The target is an HTH MerR-type domain-containing protein from Acidimicrobiales. Its binding site is made of helices and adjoining loops, where hydrophobic side chains lie among polar and charged ones.

Target sequence: MSGYLIAEVAQRTGFSTSALRFYEQNGLVRPGRTPAGYRRYDDEHLETLAFIGRAKGFGLTLDEITELLGLLDQDQCAPVQHRLKDLVDTKIAEAEQRIAELSSFTDELRRVAATLDNHTPDGPCDDTCGCTTDTHPAIVTLSPANHPGVPDTTVS

The starting binder, a 64-residue minibinder: SLEKAKQKLRQARGLDFKEIKKLKKEIKEILGPSAKVQTYVDMDDNIYLQLKYDGKEYLFPIAN

A model of the two together, with the target as the first chain:
Amino acid sequence: MSGYLIAEVAQRTGFSTSALRFYEQNGLVRPGRTPAGYRRYDDEHLETLAFIGRAKGFGLTLDEITELLGLLDQDQCAPVQHRLKDLVDTKIAEAEQRIAELSSFTDELRRVAATLDNHTPDGPCDDTCGCTTDTHPAIVTLSPANHPGVPDTTVS
Amino acid sequence: SLEKAKQKLRQARGLDFKEIKKLKKEIKEILGPSAKVQTYVDMDDNIYLQLKYDGKEYLFPIAN
Repeated sequence: MSGYLIAEVAQRTGFSTSALRFYEQNGLVRPGRTPAGYRRYDDEHLETLAFIGRAKGFGLTLDEITELLGLLDQDQCAPVQHRLKDLVDTKIAEAEQRIAELSSFTDELRRVAATLDNHTPDGPCDDTCGCTTDTHPAIVTLSPANHPGVPDTTVS
Repeated sequence: SLEKAKQKLRQARGLDFKEIKKLKKEIKEILGPSAKVQTYVDMDDNIYLQLKYDGKEYLFPIAN
């Protein structure tokens, strides 16, 4: 009787077991069960997971992957290819915008660095040193992408 | 308003699938149909709600 338990699927696919359970909860994969109640994946499930892995590698969301899987069920390759192309093009445009934003931020940091190099105050920090100038205007608007969901808006 | 939507999304940690679906609908009601709220899984299998609205993208963790 062929089949794979979740630990072997995780090893073969590179997904964590928590991700595999999450994909099941969201309906992307529907494994069978053993008589003991453990999840049992077949080769078709592994093919679906491989597709999910490739689409995830392109930066697609679970909702977008679910849409693509639905199109695959219609047994017509062209709609899948056309939709995937549109999604990838969107990801490219978003990446290009983020590159432009980082480039602008880098330029701003270079201007600050140049200001600091041109002035070396001696003595305590006061209103005559470069550290009190408004050469850091982007600090309050810079939220690292790794801070989920909330830009740091606090400036006083 | 955007800040009301963000506040609700900050509270998404630990929600199950049905609660997340309801939250996505609520955010679209607050921000209108132009708001796109989707589930995103990163390369390390961290799970977020992704909000795209007014040309900006926000990520809110829900599971790992």

Every structure and effect described here comes from computer prediction rather than measurement. Each design mutates the running best, initially the starting binder, and is compared with it.

## Design 1

With R10S and Y58F, the binder is predicted to bind about as well as before. Position 10, in helix 1, stays clear of the target. On strand 3, Y58 rests against target G149, whereas F58 only grazes target D152 in a shifted pose. Neither mutation is kept.

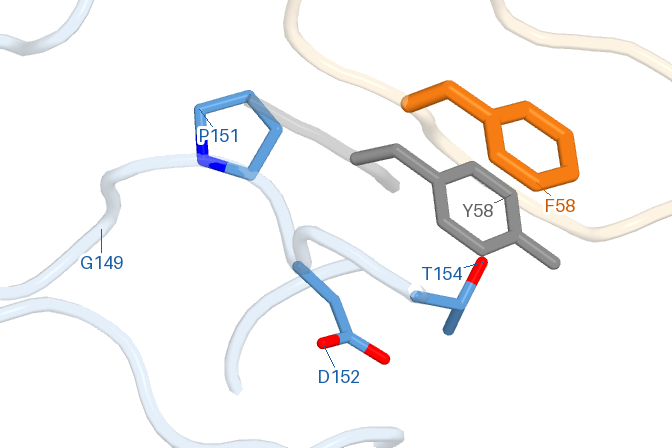
Y58F near target G149 and D152, with the old side chain gray, the new one orange and target residues blue. Each close-up shows one of several predicted models, with close polar atoms joined by dashes; the text goes by what most predictions agree on, which may be fewer bonds.

## Design 2

F17K, Q38A and F60V leave predicted binding essentially unchanged and are dropped. The pose shifts, but K17 in helix 2 still meets target N26, and position 60 remains uninvolved. On strand 1, A38 keeps contact with target T61 and D63 while losing the hydrogen bond to T61, which therefore seems dispensable here.

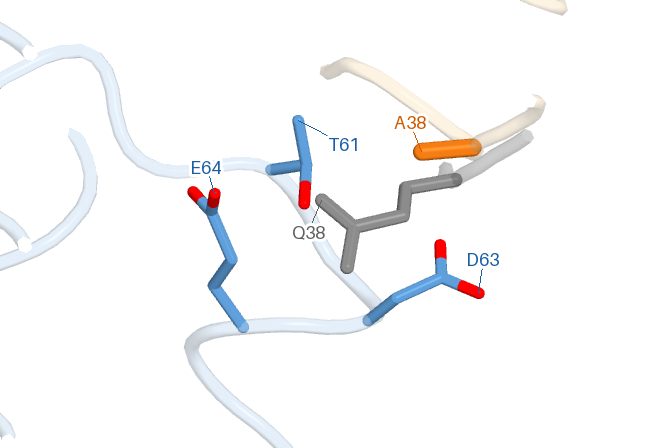
Q38A beside target T61, D63 and E64.

## Design 3

The pair F17Q and Q50L also makes little predicted difference. Position 17 trades target N26 for Q25, and position 50, on strand 2, skims target T61 either way. Position 17 apparently needs no aromatic ring. The starting binder stays.

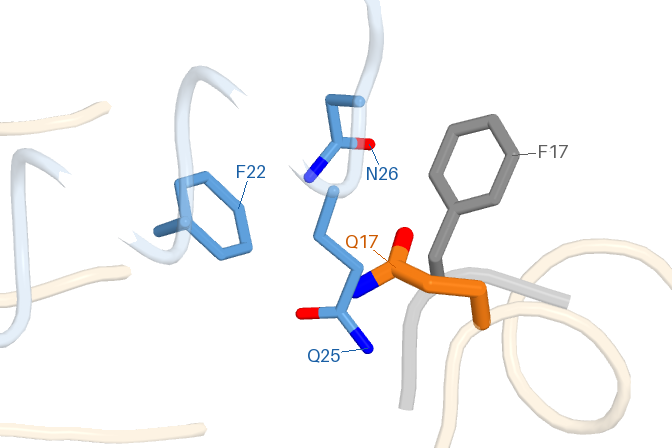
F17Q near target F22, Q25 and N26.

## Design 4

Combining R10M, T39Q and D42N gives a design predicted to bind far worse, and it is discarded. Originally, T39 lies against target F22 and L62 and forms backbone hydrogen bonds with L62 and D63, while D42 makes one with target K56. Disturbing this stretch of strand 1 may be costly, but the variant has no reliable pose to inspect.

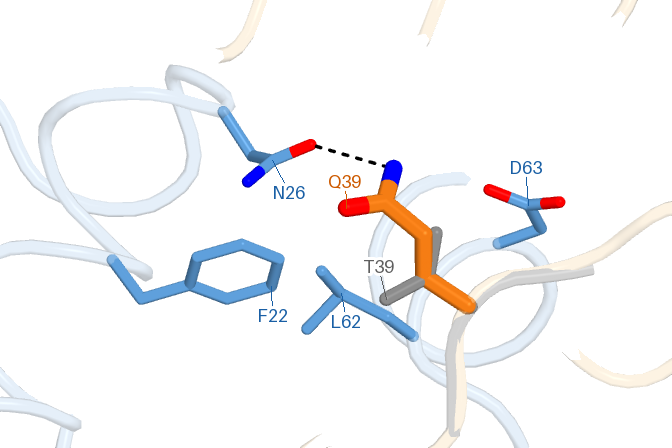
T39Q among target F22, N26, L62 and D63.

## Design 5

Q38R with L59I is predicted to bind far worse and is rejected. The mutations replace Q38, a hydrogen-bond partner of target T61, and L59, whose backbone pairs with target G149. The model cannot place this variant with certainty, and either mutation could be responsible.

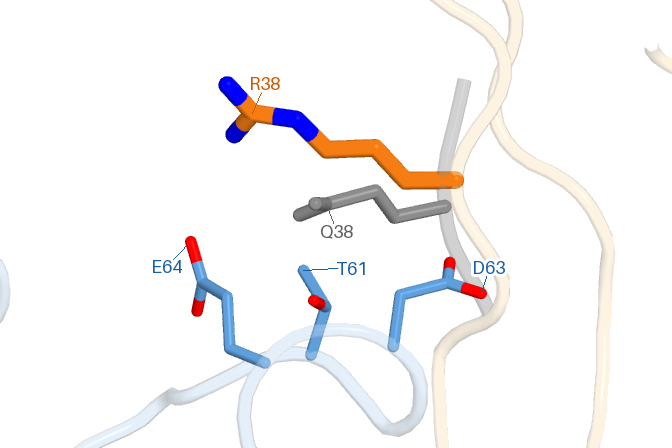
Q38R near target T61, D63 and E64.

## Design 6

Q38E and A63Q together are predicted to bind better, becoming the running best. E38 retains the hydrogen bond to target T61, although it brings negative charge near target D63 and E64. In the shifted pose, binder K36 gains a salt bridge with E64, perhaps offsetting that repulsion. The binder's Q63 lightly touches target F22, where alanine made no lasting contact.

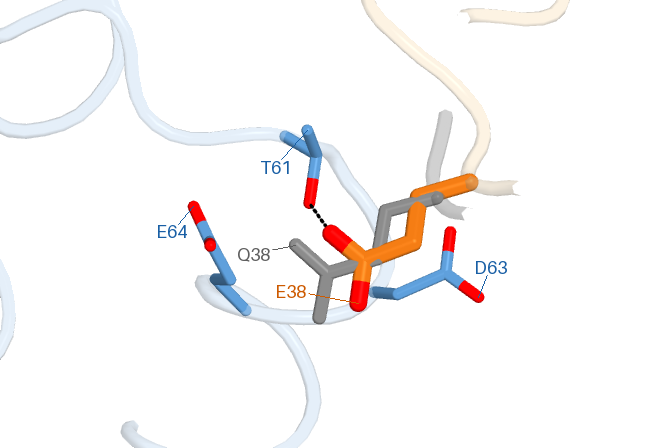
Q38E beside target T61, D63 and E64.

## Design 7

Predicted binding improves again with F17A and V41A, and both are carried forward. A17 only brushes target Q25 and N26, A41 keeps valine's contacts with target K56 and L62, and binder M43 loses its contact with K56. Smaller side chains may ease the fit, though the contacts reveal no obvious gain.

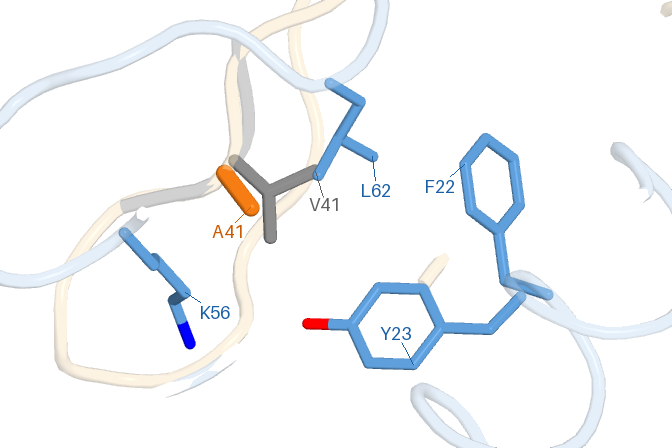
V41A among target F22, Y23, K56 and L62.

## Design 8

The design carrying R10T and L59I is predicted to bind worse and is set aside. Position 10 stays away from the target, and position 59 still grazes target D152. Elsewhere, binder K36 loses its salt bridge to target E64 and binder E38 its hydrogen bond to target T61, suggesting an indirect effect.

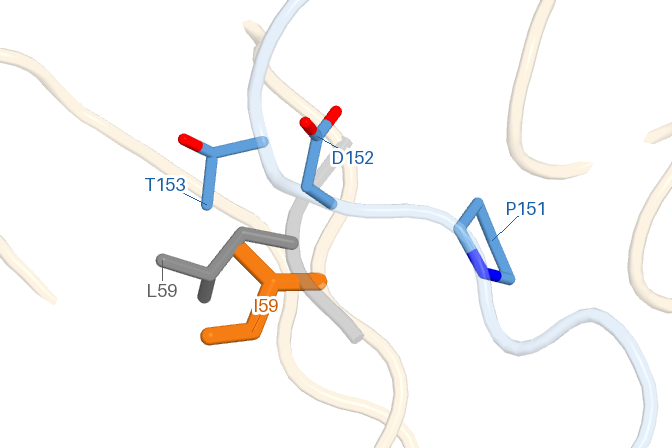
L59I near target P151, D152 and T153.

## Design 9

Q11E and E38V yield a binder predicted to bind far worse, so neither is kept. Position 11 makes no contact either way. Valine still touches target T61 but cannot hydrogen-bond through its side chain. As the pose shifts, binder K36 loses its bridge to target E64 and binder D45 a hydrogen bond to target S16. New bonds to target Q25 and D152 apparently fail to compensate. Since alanine was tolerated at 38, the missing T61 bond is unlikely to explain everything.

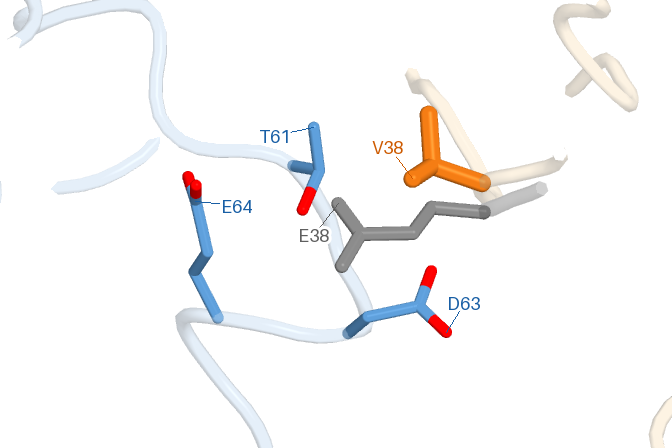
E38V beside target T61, D63 and E64.

## Design 10

With L23T, E57T and L59F, the design is predicted to bind better and becomes the running best. Position 23, in helix 2, remains outside the interface. T57 gives up glutamate's faint contacts with the target's C-terminal stretch, and F59 grazes target P148 and V150 instead of D152. The shifted pose brings binder I20 against target F22, a hydrophobic contact that may account for the gain.

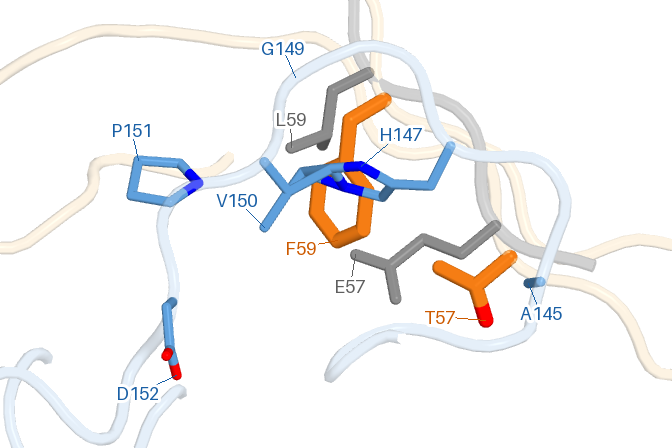
L59F and E57T near target G149, V150, P151 and D152.

## Design 11

K22Q, T39N and F59L are predicted to bind about equally well and are not adopted. Binder position 22 makes no contact, L59 loses phenylalanine's light ones, and N39 reproduces threonine's interactions with target F22, L62 and D63. Binder D45 settles against target F15 and S16, and binder I62 against target F22, without evident benefit.

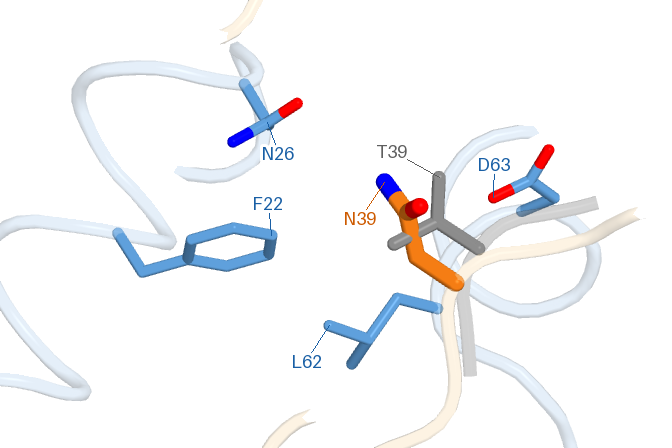
T39N among target F22, N26, L62 and D63.

## Design 12

Two charge reversals, D42K and K56D, are predicted to make binding far worse and are discarded. K42 keeps the backbone hydrogen bond to target K56, while the binder's previously uninvolved position 56 now skims target P144. A positive charge near the target's lysine could be unfavorable, but the contacts offer no clear explanation.

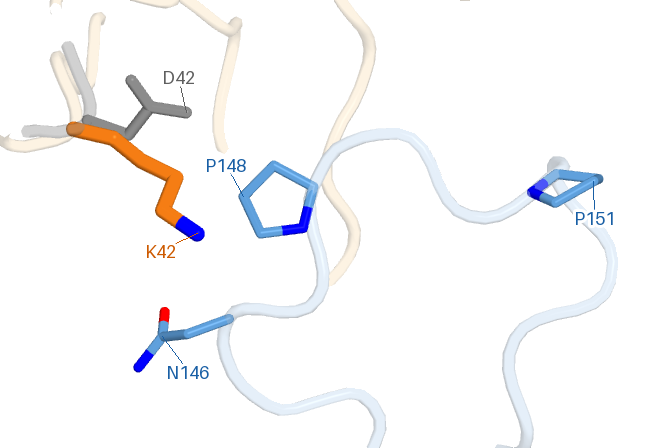
D42K with target N146, P148 and P151.

## Design 13

Little changes in predicted binding with K56H and Y58Q, so the running best stands. Binder position 56 stays off the target. In a shifted pose, Q58 reaches target D152, where Y58 had no stable partner, while binder D45 loses a hydrogen bond to target S16. The two effects may cancel.

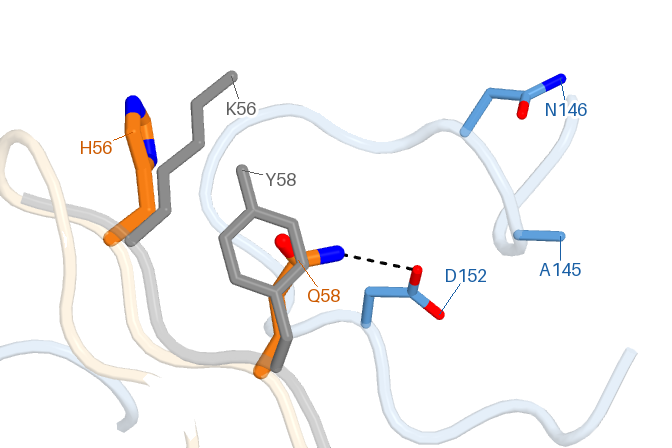
Y58Q and K56H near target A145, N146 and D152.

## Design 14

R13K, L15M and T39N produce a design predicted to bind better, the new running best. Loop positions 13 and 15 do not touch the target, and N39 again preserves threonine's contacts. With a shift in pose, binder D45 nestles against target F15 and S16, and binder Q63 hydrogen-bonds to the backbone of target S18. Because T39N also appeared in the neutral design 11, it cannot take the credit alone.

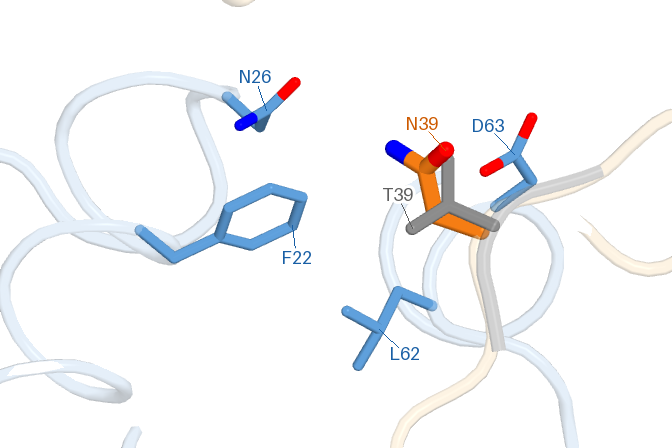
T39N beside target F22, N26, L62 and D63.

## Design 15

The combination K24R, E38R and K52N is predicted to bind far worse and is rejected. R24, in helix 2, retains the salt bridge with target D63. R38 gains one with target E64 but loses the hydrogen bond to target T61, and binder K36 loses its own bridge to E64. On strand 2, N52 forfeits the bridge to target E94. Arginine at 38 looks complementary to this acidic patch, yet both designs containing it fare badly, possibly because of its bulk.

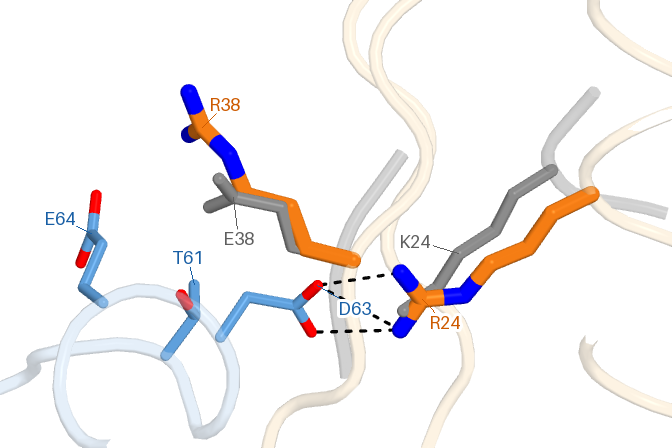
E38R and K24R facing target T61, D63 and E64.

## Design 16

A41P with F60Y is predicted to bind far worse, and both are dropped. No dependable pose emerges. F60 had no lasting contact, whereas A41 sat against target K56 and L62. Proline lacks a backbone NH and restricts the chain, so it may distort strand 1 at the heart of the interface.

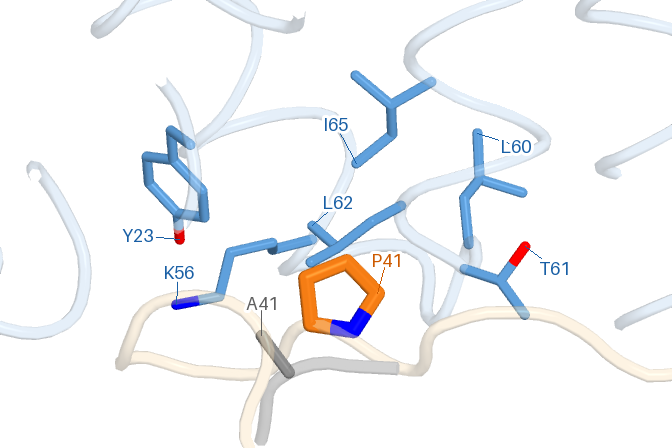
A41P, laid onto the earlier design's pose, near target Y23, K56 and L62.

## Design 17

Y58I and F59L leave predicted binding about level and are not retained. Position 58 moves from target A145 to D152. Where F59 only brushed target N146, L59 lies against target G149 and V150 and pairs its backbone with V150 and D152. Extra bonds to this possibly flexible stretch seem to count for little.

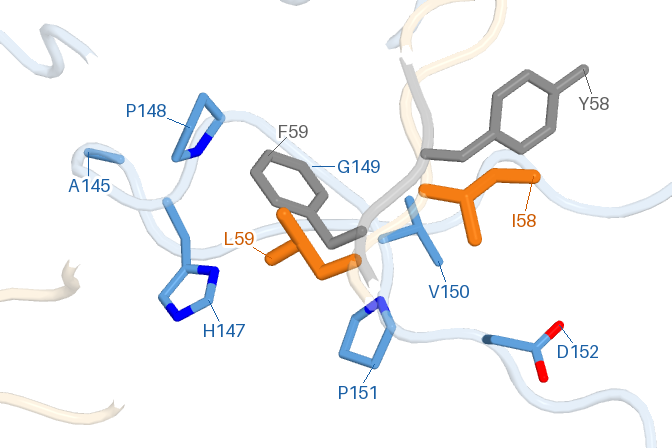
F59L and Y58I near target A145, G149, V150 and D152.

## Design 18

With I20V, E38D and I47K, the binder is predicted to bind far worse, and the running best stands. Both isoleucines had covered target F22, and E38 had hydrogen-bonded to target T61. Shortening two side chains and putting a charge beside an aromatic ring could each hurt, but the pose is too uncertain to tell.

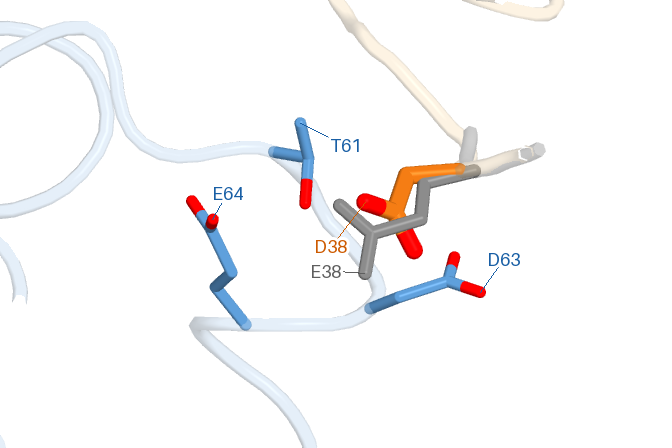
E38D, laid onto the earlier design's pose, beside target T61, D63 and E64.

## What the predictions favor

The best overall is design 14, predicted to bind far better than the starting binder, with a confidently modelled interface. It carries R13K, L15M, F17A, L23T, Q38E, T39N, V41A, E57T, L59F and A63Q.

Final sequence: SLEKAKQKLRQAKGMDAKEIKKTKKEIKEILGPSAKVENYADMDDNIYLQLKYDGKTYFFPIQN

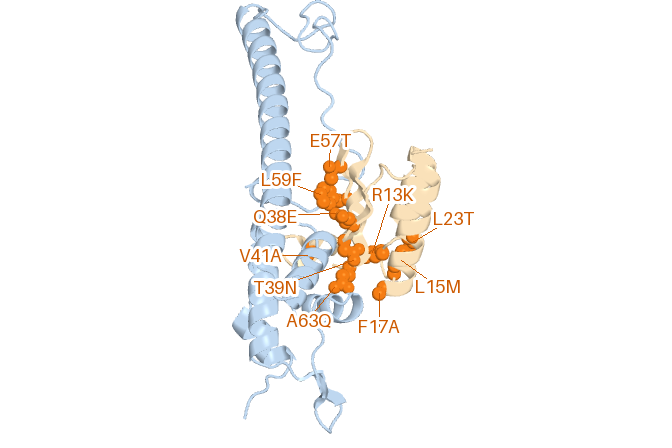
The final complex, with the target pale blue, the binder pale orange and side chains that differ from the start as orange spheres.

The predictions favor a binder whose strand 1 lies along target T61, L62 and D63. That means glutamate at binder position 38, threonine or asparagine at 39, a small alanine at 41 and aspartate at 42. Target F22 is covered by the hydrophobic I20 and I47, with help from N39 and Q63.

Around this center, the favored design pairs opposite charges: binder K24 with target D63, K36 with target E64, K52 with target E94, and D45 with target K56. D45 also hydrogen-bonds to target S16. Binder positions 17 and 58 tolerate varied side chains, and 59 accepts leucine or phenylalanine.

Mutations to treat cautiously are arginine, valine or aspartate at 38, glutamine at 39, proline at 41, lysine or asparagine at 42, lysine at 47, loss of K52 and isoleucine at 59. Each appears only in designs predicted to bind worse, though always alongside other mutations, so their individual costs remain inferences.